Designing a nanobody against archaeal ribosomal protein eS24

The target is eS24, a protein of the small ribosomal subunit, from an archaeon of the DPANN group.

Target sequence: MTKLDIEITKQEENKLFGRREISGEISHFGSPTPKRVDLREILAAKLNTDKSLVSIRTIHSTFGGKTKFVAMVYDSQEMLSKFEPKFVVKRHPAEVKTEVATEEVKAE

Starting nanobody: QVQLQESGGGLVQPGGSLRLSCAASGDLSNLENMGWYRQSPGKQRELVATILVKYPEIHVYSVKGRFTISRENAKNAWYLQMNSLKPEDTGVYYCHARFRYNRQSWGQGTQVTVSS

Co-folded model of the target and the binder:
């Protein structure tokens, strides 16, 4: 059992981009550093929002089983698609992997 | 449709303990996390603890140290053990489930009052 204690250290609303800009710290008590996909889901649960609206900008481990993060939480998919840099979006795993993509890799 | 029913709230003295229970019924497909929120008078509802379905060994807390969430896998039930209770823990405690696309279900709430 892994206990994660999450503290939001800074939260600013950016109405121009329709997002909340969030900094925080996770204490994971000797457990491995959370992966980006895990942190996205953890933050969605903490902030009570859809994980598709959460974009993790940075994850930075520090000593003592702590991880600092910066995330953007958008009001809508439209705003996220419009303002979130494409390279950041690509770092988040796609929710849809199809057998077609797998068969294309195998087809020779 | 998912229905959530809390039980276990009540009046307790400071330093005491309570265990809240949540029973869930209905279609729990696409469940992403389940847990507990609380609301004190004049404050916004806040997360207390949640368990992620995808990583059930990960228990997420918003307050340090005195509360423990658990899940009973076979019964669609989850629990909040609250120890060393303080007057500031007084409030309405809600069972909560979140599903894909941020669809949510809430219980009706159970009152917890910590008072001498």
């Amino acid at each position: 059992m892994t206990k994660l204690d999450i503290e939001i250290t800074k939260q600013e609303e950016n109405k121009l981009f329709g997002r909340r800009e969030i900094s925080g710290e996770i204490s994971h008590f000797g457990s491995p550093t959370p992966k980006r996909v895990d942190l996205r889901e953890i933050l969605a649960a903490k902030l009570n929002t859809d994980k598709s609206l959460v974009s993790i900008r940075t994850i930075h481990s520090t000593f003592g089983g702590k991880t600092k993060f910066v995330a953007m939480v958008y009001d809508s998919q439209e705003m996220l698609s419009k303002f979130e840099p494409k390279f950041v979006v690509k770092r988040h795993p796609a929710e849809v992997k199809t057998e077609v993509a797998t068969e294309e890799v195998k087809a020779e | 449709q998912v229905q959530l029913q809390e039980s276990g709230g009540g009046l307790v003295q400071p330093g005491g303990s309570l265990r809240l229970s949540c029973a869930a019924s209905g279609d729990l497909s696409n469940l992403e996390n389940m847990g507990w929120y609380r609301q004190s008078p004049g404050k916004q509802r806040e997360l207390v603890a949640t368990i992620l379905v995808k990583y059930p060994e990960i228990h997420v807390y918003s307050v340090k140290g005195r509360f423990t969430i658990s899940r009973e896998n076979a019964k669609n039930a989850w629990y909040l053990q609250m120890n060393s209770l303080k007057p500031e823990d007084t409030g309405v405690y809600y069972c909560h489930a979140r599903f894909r696309y941020n669809r949510q279900s809430w219980g009706q709430g159970t009152q917890v009052t910590v008072s001498s």

The site combines the target's N-terminal strand, a helix that includes Asp38 to Lys46, and the following loop, Asn48 to Asp50. Residues are numbered sequentially along each chain, with no antibody numbering scheme.

Structures and outcomes alike are computed, not measured, and each effect reflects how favorable the modelled interface looks. Every variant is made from, and compared with, the best design so far, called the reference. Mutations are always in the nanobody.

Variant 1. What does Tyr101→Lys do in CDR3, where the tyrosine only grazes the target's Asp50? Result: Predicted binding is essentially unchanged, and the starting design remains the reference. Lysine also just brushes Asp50. The charges are complementary, but no salt bridge forms, probably because this position is too peripheral.

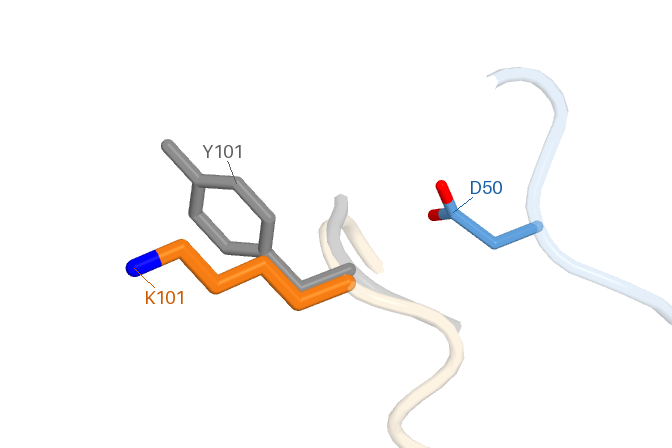
Tyr101→Lys beside the target's Asp50, with the old side chain in gray, the new one in orange and target residues in blue. Each close-up shows one of several predicted models, with close polar atoms joined by dashes; the text follows the consensus of the predictions, so the two can differ.

Variant 2. Asn33 in CDR1 rests against Ala45 of the target helix. How does Asn33→Lys fare? Result: The mutation is predicted to destabilize the complex and is dropped. The variant has no reliable pose, so its contacts cannot be read. A long, charged side chain may be hard to fit so close to the helix.

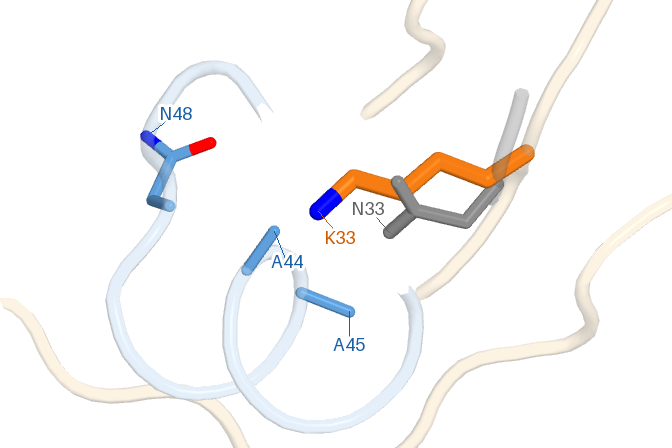
Asn33→Lys with the target's Ala44, Ala45 and Asn48.

Variant 3. Phe99 in CDR3 makes no consistent contact with the target. What follows from Phe99→Leu? Result: It is predicted to strengthen binding, and this variant becomes the reference. Leucine makes no consistent contact either, but the nanobody's Arg98 gains a hydrogen bond to the target's Asn48. In CDR2, Leu52 leaves the target's Ile42, Lys54 loses its salt bridge to Glu41, and Tyr55 its hydrogen bond to Asp38. The benefit seems indirect, perhaps through the way CDR3 settles, and these mixed changes do not fully explain it.

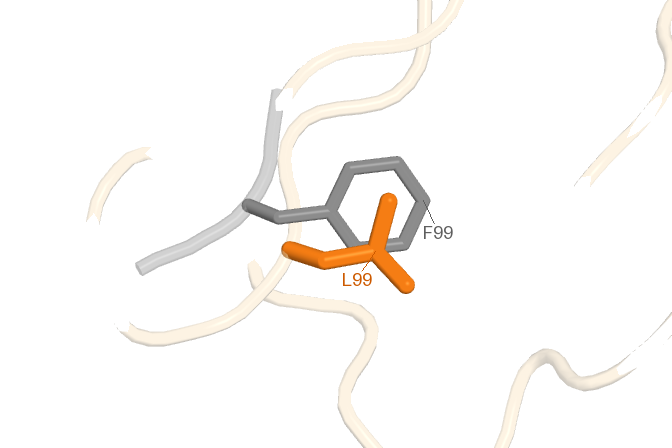
Phe99→Leu, with no target residue near enough to be drawn.

Variant 4. His59 in CDR2 lies against the target's Met1, and its backbone hydrogen-bonds to those of Thr2 and Leu4, as in a β-sheet. What is the effect of His59→Trp? Result: The larger ring is predicted to weaken binding sharply and is not kept. Tryptophan preserves both the packing and the backbone bonds, so the contacts do not account for the loss. Its bulk may be awkward beside the paired strands.

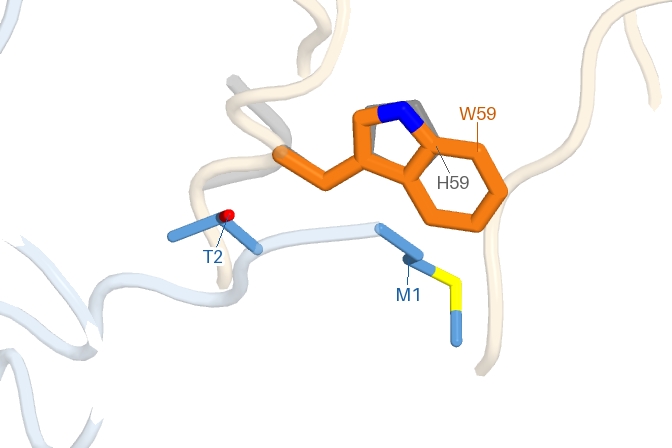
His59→Trp with the target's Met1 and Thr2.

Variant 5. In the reference, Leu52 of CDR2 packs against the target's Glu41. How does the similarly sized but polar replacement Leu52→Asn compare? Result: It is predicted to destabilize the complex, so leucine stays. Asparagine does hydrogen-bond to Glu41. A polar group must shed water to enter an interface, however, and the new bond probably fails to repay that cost and the loss of nonpolar packing.

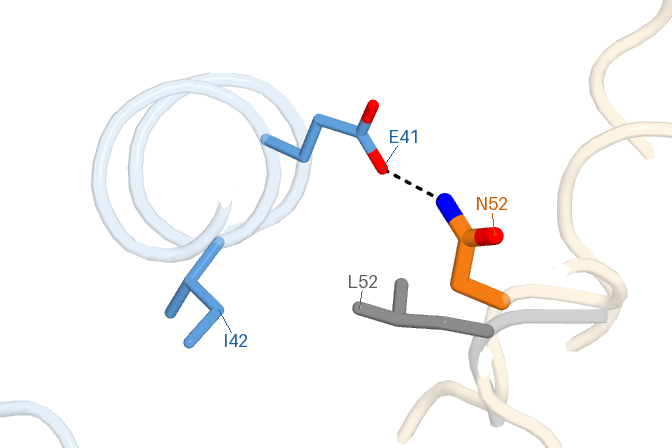
Leu52→Asn with the target's Glu41 and Ile42.

Variant 6. Tyr101 in CDR3 now has no persistent contact with the target. What happens with Tyr101→Asp? Result: The predicted stability of the complex is about the same, and the reference stands. Aspartate finds no steady partner, although the nanobody's Lys64 comes to rest on the target's Asp5. Since either charge is tolerated, position 101 appears to contribute little to the interface.

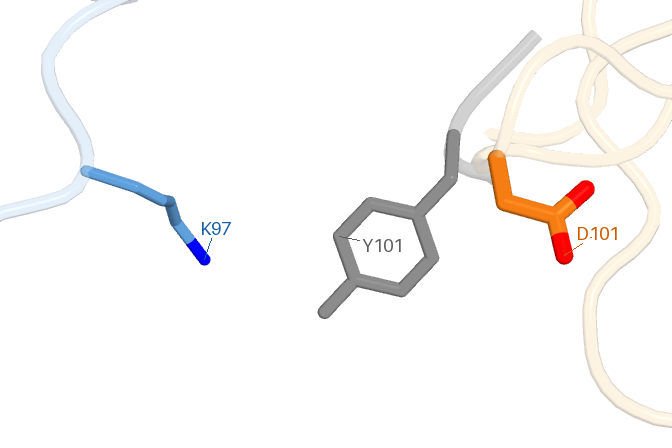
Tyr101→Asp with the target's Lys97.

Variant 7. Gln104 in CDR3 hydrogen-bonds to Asn48 in the target's loop. What does shortening it, as Gln104→Ser, do? Result: The change is predicted to weaken binding and is set aside. Serine only skims Asn48, and the hydrogen bond is gone. It can form such bonds in principle, but is probably too short to reach a partner from here.

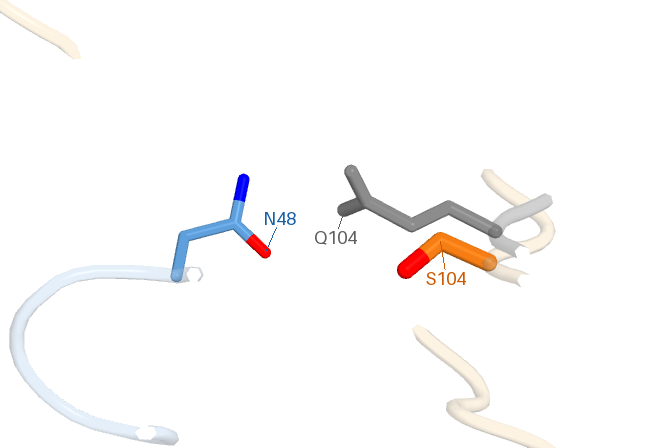
Gln104→Ser with the target's Asn48.

Variant 8. How does Leu52→Asp affect the CDR2 position that packs on the target's Glu41? Result: This mutation is predicted to destabilize the complex severely and is discarded. The nanobody adopts a different pose, with Asp52 against the target's Lys46. Like asparagine, aspartate gives up leucine's nonpolar surface. In the original pose it would also put a negative charge beside Glu41, which plausibly explains the heavier penalty.

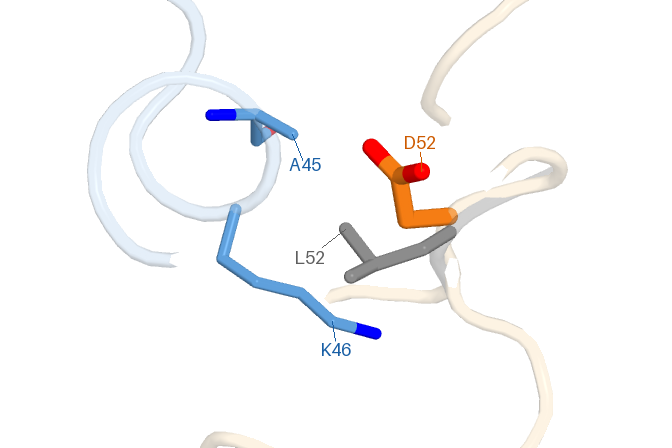
Leu52→Asp with the target's Ala45 and Lys46, the old nanobody being laid onto the new pose.

Variant 9. Glu57 in CDR2 forms a backbone-to-backbone hydrogen bond with the target's Thr2. What comes of removing its charge with Glu57→Gln? Result: Glutamine is predicted to weaken binding, so glutamate is retained. The backbone bond survives, and the nanobody's Tyr55 even recovers its hydrogen bond to the target's Asp38. The contacts offer no explanation, though the charge may help in a way they do not show.

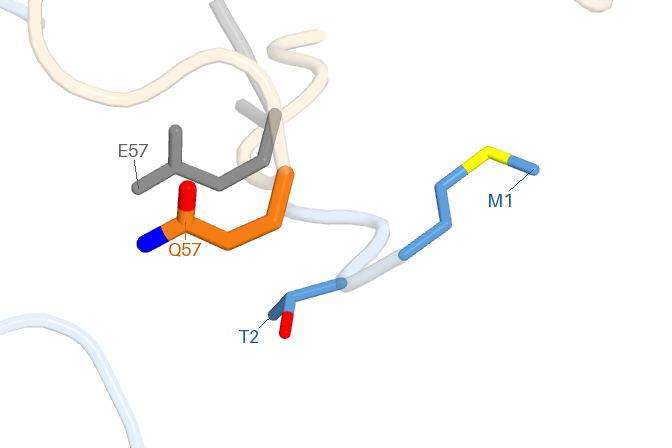
Glu57→Gln with the target's Met1 and Thr2.

Variant 10. Thr50 in CDR2 makes only glancing contact with the target's Ala45. What does the longer side chain of Thr50→Lys bring? Result: It is predicted to destabilize the complex and is not carried forward. Lysine packs on Ala45 and hydrogen-bonds to its backbone, while the nanobody's Asn33 and Leu52 gain packing on the helix. But the nanobody's Tyr37 loses its own bond to the Ala45 backbone, Glu57 its bond to the target's Thr2, and His59 its packing on Met1. Lysine seems to displace an existing partner and gain helix contact at the strand's expense.

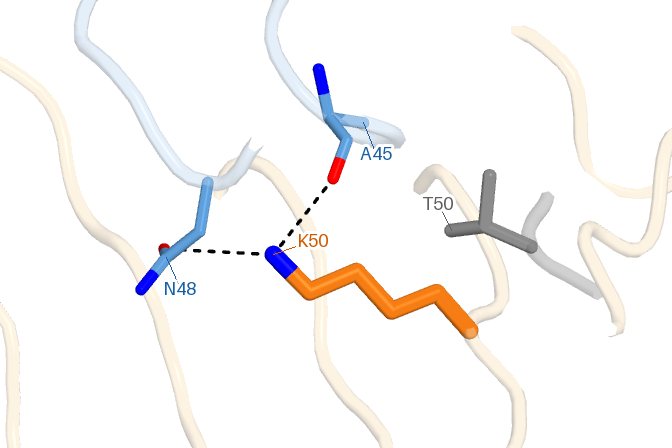
Thr50→Lys with the target's Ala45 and Asn48.

Variant 11. Asn102 in CDR3 sits against the target's Asp50. How does trimming it, as Asn102→Ala, turn out? Result: The smaller residue is predicted to weaken binding, and the reference is unchanged. Alanine scarcely reaches Asp50, which suggests that asparagine provides useful contact with this loop even without a hydrogen bond.

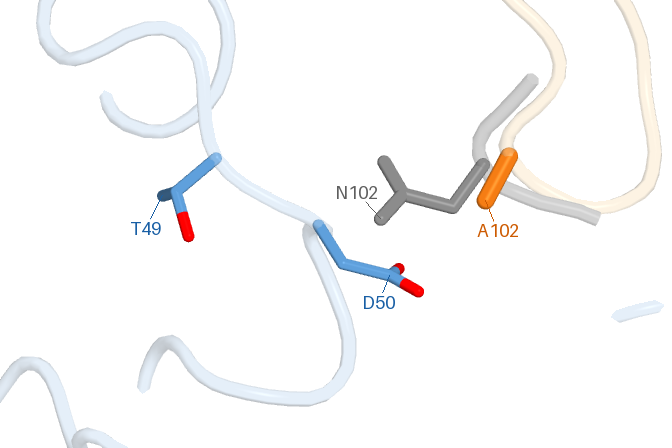
Asn102→Ala with the target's Thr49 and Asp50.

Variant 12. Ile58 in CDR2 packs against Leu4 of the target strand. What does its isomer do in Ile58→Leu? Result: The swap is predicted to stabilize the complex, and the new reference carries Leu58 along with Leu99. Leucine keeps the contact with the target's Leu4 and also packs on Thr2. It branches one carbon farther from the backbone than isoleucine, which probably lets the same nonpolar volume fit the strand better.

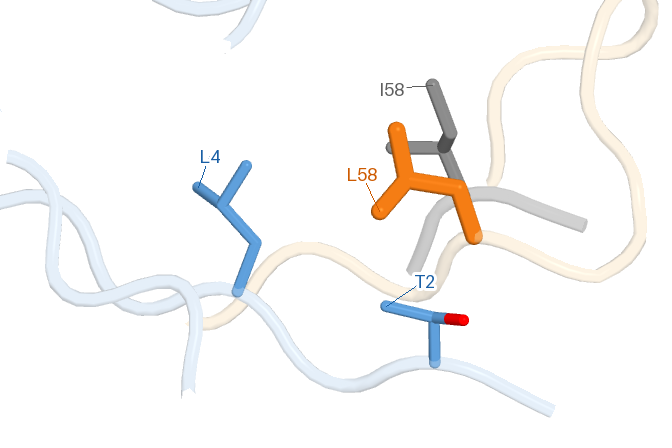
Ile58→Leu with the target's Thr2 and Leu4.

Variant 13. Glu32 in CDR1 forms a salt bridge with the target's Lys51 but also lies near the like-charged Glu41. What is the net effect of Glu32→Gln? Result: Neutralizing this residue is predicted to weaken binding greatly, so Glu32 stays. Glutamine only brushes Asp50 and Lys51. The nanobody's Tyr61 loses its backbone bonds to the target's Leu4 and Ile6, and Tyr37 its bond to Ala45. New helix packing by Leu52 and a salt bridge from Lys64 to the target's Asp5 do not compensate. The attraction to Lys51 likely outweighs the nearby repulsion and helps hold the nanobody in register.

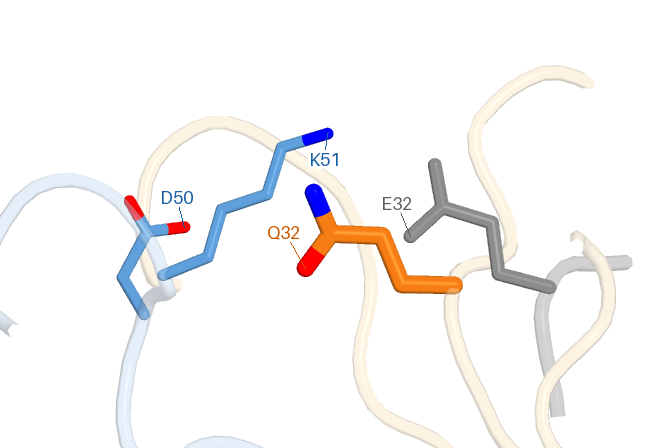
Glu32→Gln with the target's Asp50 and Lys51.

Variant 14. Leu58 in CDR2 covers the target's Thr2 and Leu4. How does the interface respond to Leu58→Pro? Result: Proline is predicted to destabilize the complex markedly and is rejected. It makes only faint contact with Met1 and Thr2, and the pose shifts. The nanobody's Leu52 and Val60 find new packing, but Glu57 loses its backbone bond to the target's Thr2, His59 leaves Met1, and Tyr37 leaves Asn48. Proline lacks leucine's reach, and its ring restricts the backbone, probably distorting the segment that pairs with the target strand.

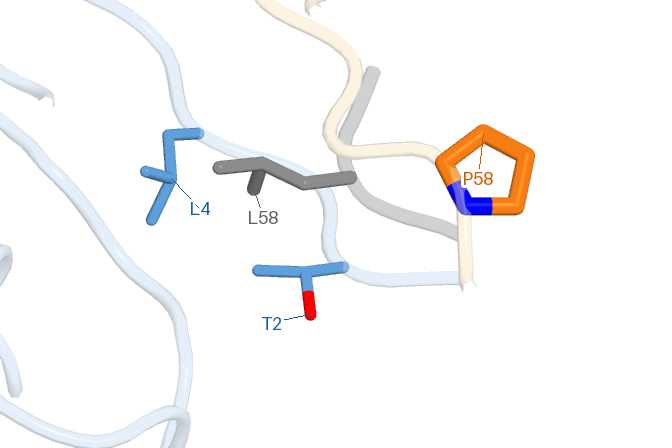
Leu58→Pro with the target's Thr2 and Leu4.

Variant 15. With leucine now next to it, His59 still packs on the target's Met1 and pairs with the backbone of Thr2 and Leu4. What does His59→Trp do in this setting? Result: Again it is predicted to weaken binding by a wide margin, and histidine stays. The local contacts persist. Farther off, the nanobody's Lys64 loses a salt bridge to the target's Glu7, and Glu32 comes near the like-charged Glu95. A large penalty in both backgrounds points to tryptophan itself, though the cause remains unclear.

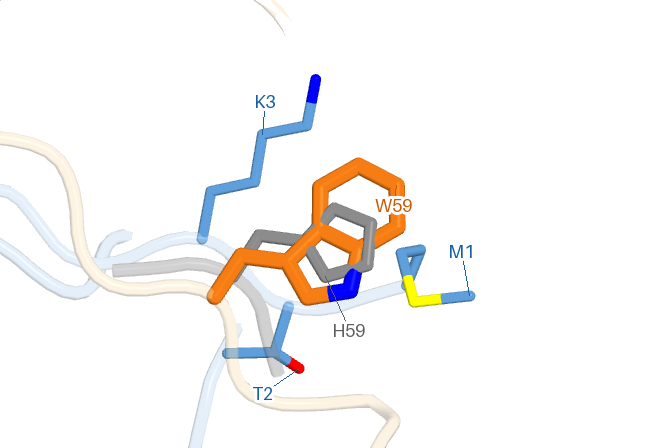
His59→Trp with the target's Met1, Thr2 and Lys3.

Variant 16. Arg98 in CDR3 hydrogen-bonds to the target's Asn48. What follows from the nonpolar replacement Arg98→Leu? Result: Leucine is predicted to destabilize the complex drastically and is not adopted. No dependable pose emerges, so the explanation is tentative. Leucine has neither arginine's reach nor its hydrogen-bond donors, and CDR3 may lose an anchor on the target's loop.

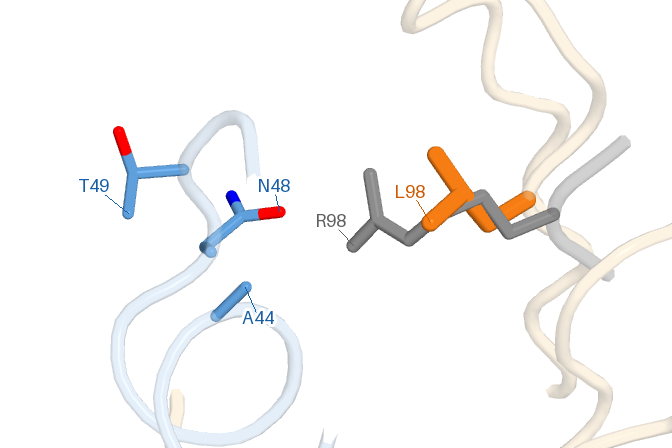
Arg98→Leu with the target's Ala44, Asn48 and Thr49.

Variant 17. In the current reference, Tyr55 of CDR2 packs on the target's Asp38 and hydrogen-bonds to it. How does Tyr55→Arg compare? Result: Arginine is predicted to strengthen binding, and it joins Leu58 and Leu99 in the reference. It keeps the packing and forms a salt bridge with Asp38. The nanobody's Asn33 gains a hydrogen bond to the target's Glu41 and Leu52 packs on Ile42, although Glu32 moves near the like-charged Glu95. A positive charge likely suits this acidic part of the helix better than a neutral hydroxyl does.

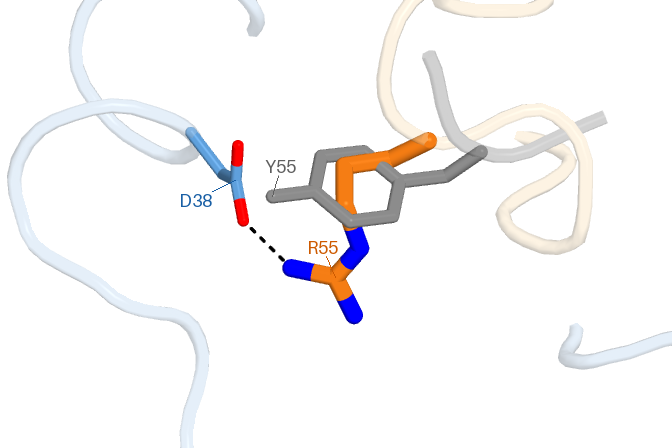
Tyr55→Arg with the target's Asp38.

Variant 18. By now, Gln104 in CDR3 only lightly touches the target's Asn48. What does Gln104→His do? Result: The mutation is predicted to destabilize the complex, so glutamine remains. Histidine's contact with Asn48 is just as faint, and the hydrogen bonds from the nanobody's Asn33 to the target's Glu41 and from Arg98 to Asn48 disappear. The ring may unsettle its neighbors while adding no contact of its own.

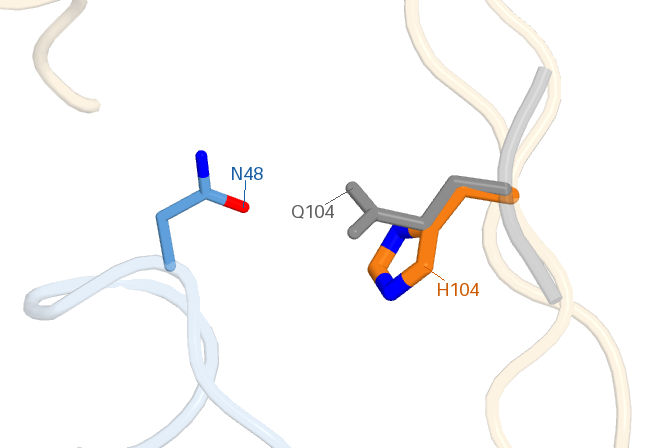
Gln104→His with the target's Asn48.

Variant 19. How does a larger ring, in Gln104→Tyr, fare in place of the glutamine that grazes the target's Asn48? Result: Predicted binding is about the same, and the reference is kept. Tyrosine packs on Lys106 near the target's C-terminus, while the nanobody's Arg98 loses its bond to Asn48 and Lys64 leaves the target's Asp5. The new packing, which neither serine nor histidine makes, may offset those losses.

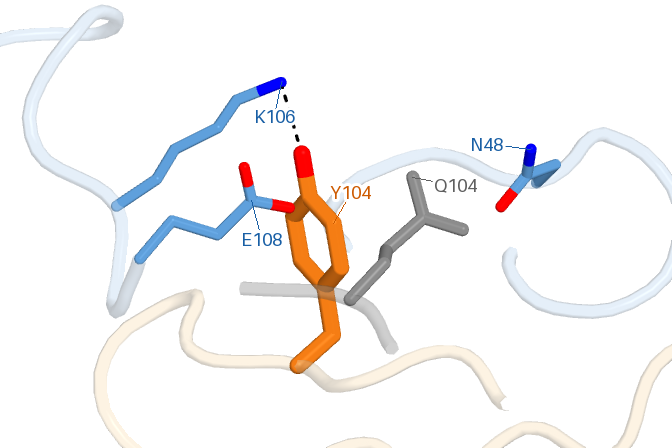
Gln104→Tyr with the target's Asn48, Lys106 and Glu108.

The best design overall is variant 17, which carries Tyr55→Arg + Ile58→Leu + Phe99→Leu. It is predicted to bind far more strongly than the starting nanobody, and its interface is modelled with confidence.

Final nanobody: QVQLQESGGGLVQPGGSLRLSCAASGDLSNLENMGWYRQSPGKQRELVATILVKRPELHVYSVKGRFTISRENAKNAWYLQMNSLKPEDTGVYYCHARLRYNRQSWGQGTQVTVSS

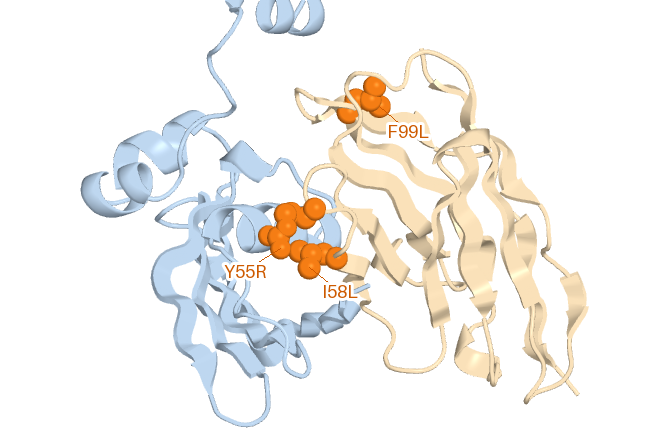
The whole final complex, with the target in pale blue, the nanobody in pale orange and the side chains that differ from the start as orange spheres.

What does this target want from a binder? Along its N-terminal strand, the predictions favor backbone pairing through nanobody residues 57, 59 and 61, with glutamate at 57, leucine at 58 to cover the target's Thr2 and Leu4, and histidine at 59 beside Met1.

On the helix, they favor arginine at nanobody position 55 opposite Asp38, nonpolar leucine at 52 against Glu41 and Ile42, and compact residues at 33 and 50. The framework residues Tyr37, Leu47, Val60 and Ser62 also touch the helix, but were never varied.

Around the following loop, they favor glutamate at nanobody position 32 for the target's Lys51, arginine at 98 for Asn48, and asparagine at 102 against Asp50. Leucine is preferred to phenylalanine at 99, apparently indirectly. Position 101 accepts either charge, and 104 accepts glutamine or tyrosine.

The predictions argue most strongly against proline at 58, tryptophan at 59, aspartate at 52, glutamine at 32 and leucine at 98. They also disfavor lysine at 33 or 50, asparagine at 52, glutamine at 57, alanine at 102, and serine or histidine at 104. A new hydrogen bond alone is no sign of progress, since its value appears to depend on what it replaces and on whether the contacts with strand, helix and loop hold together.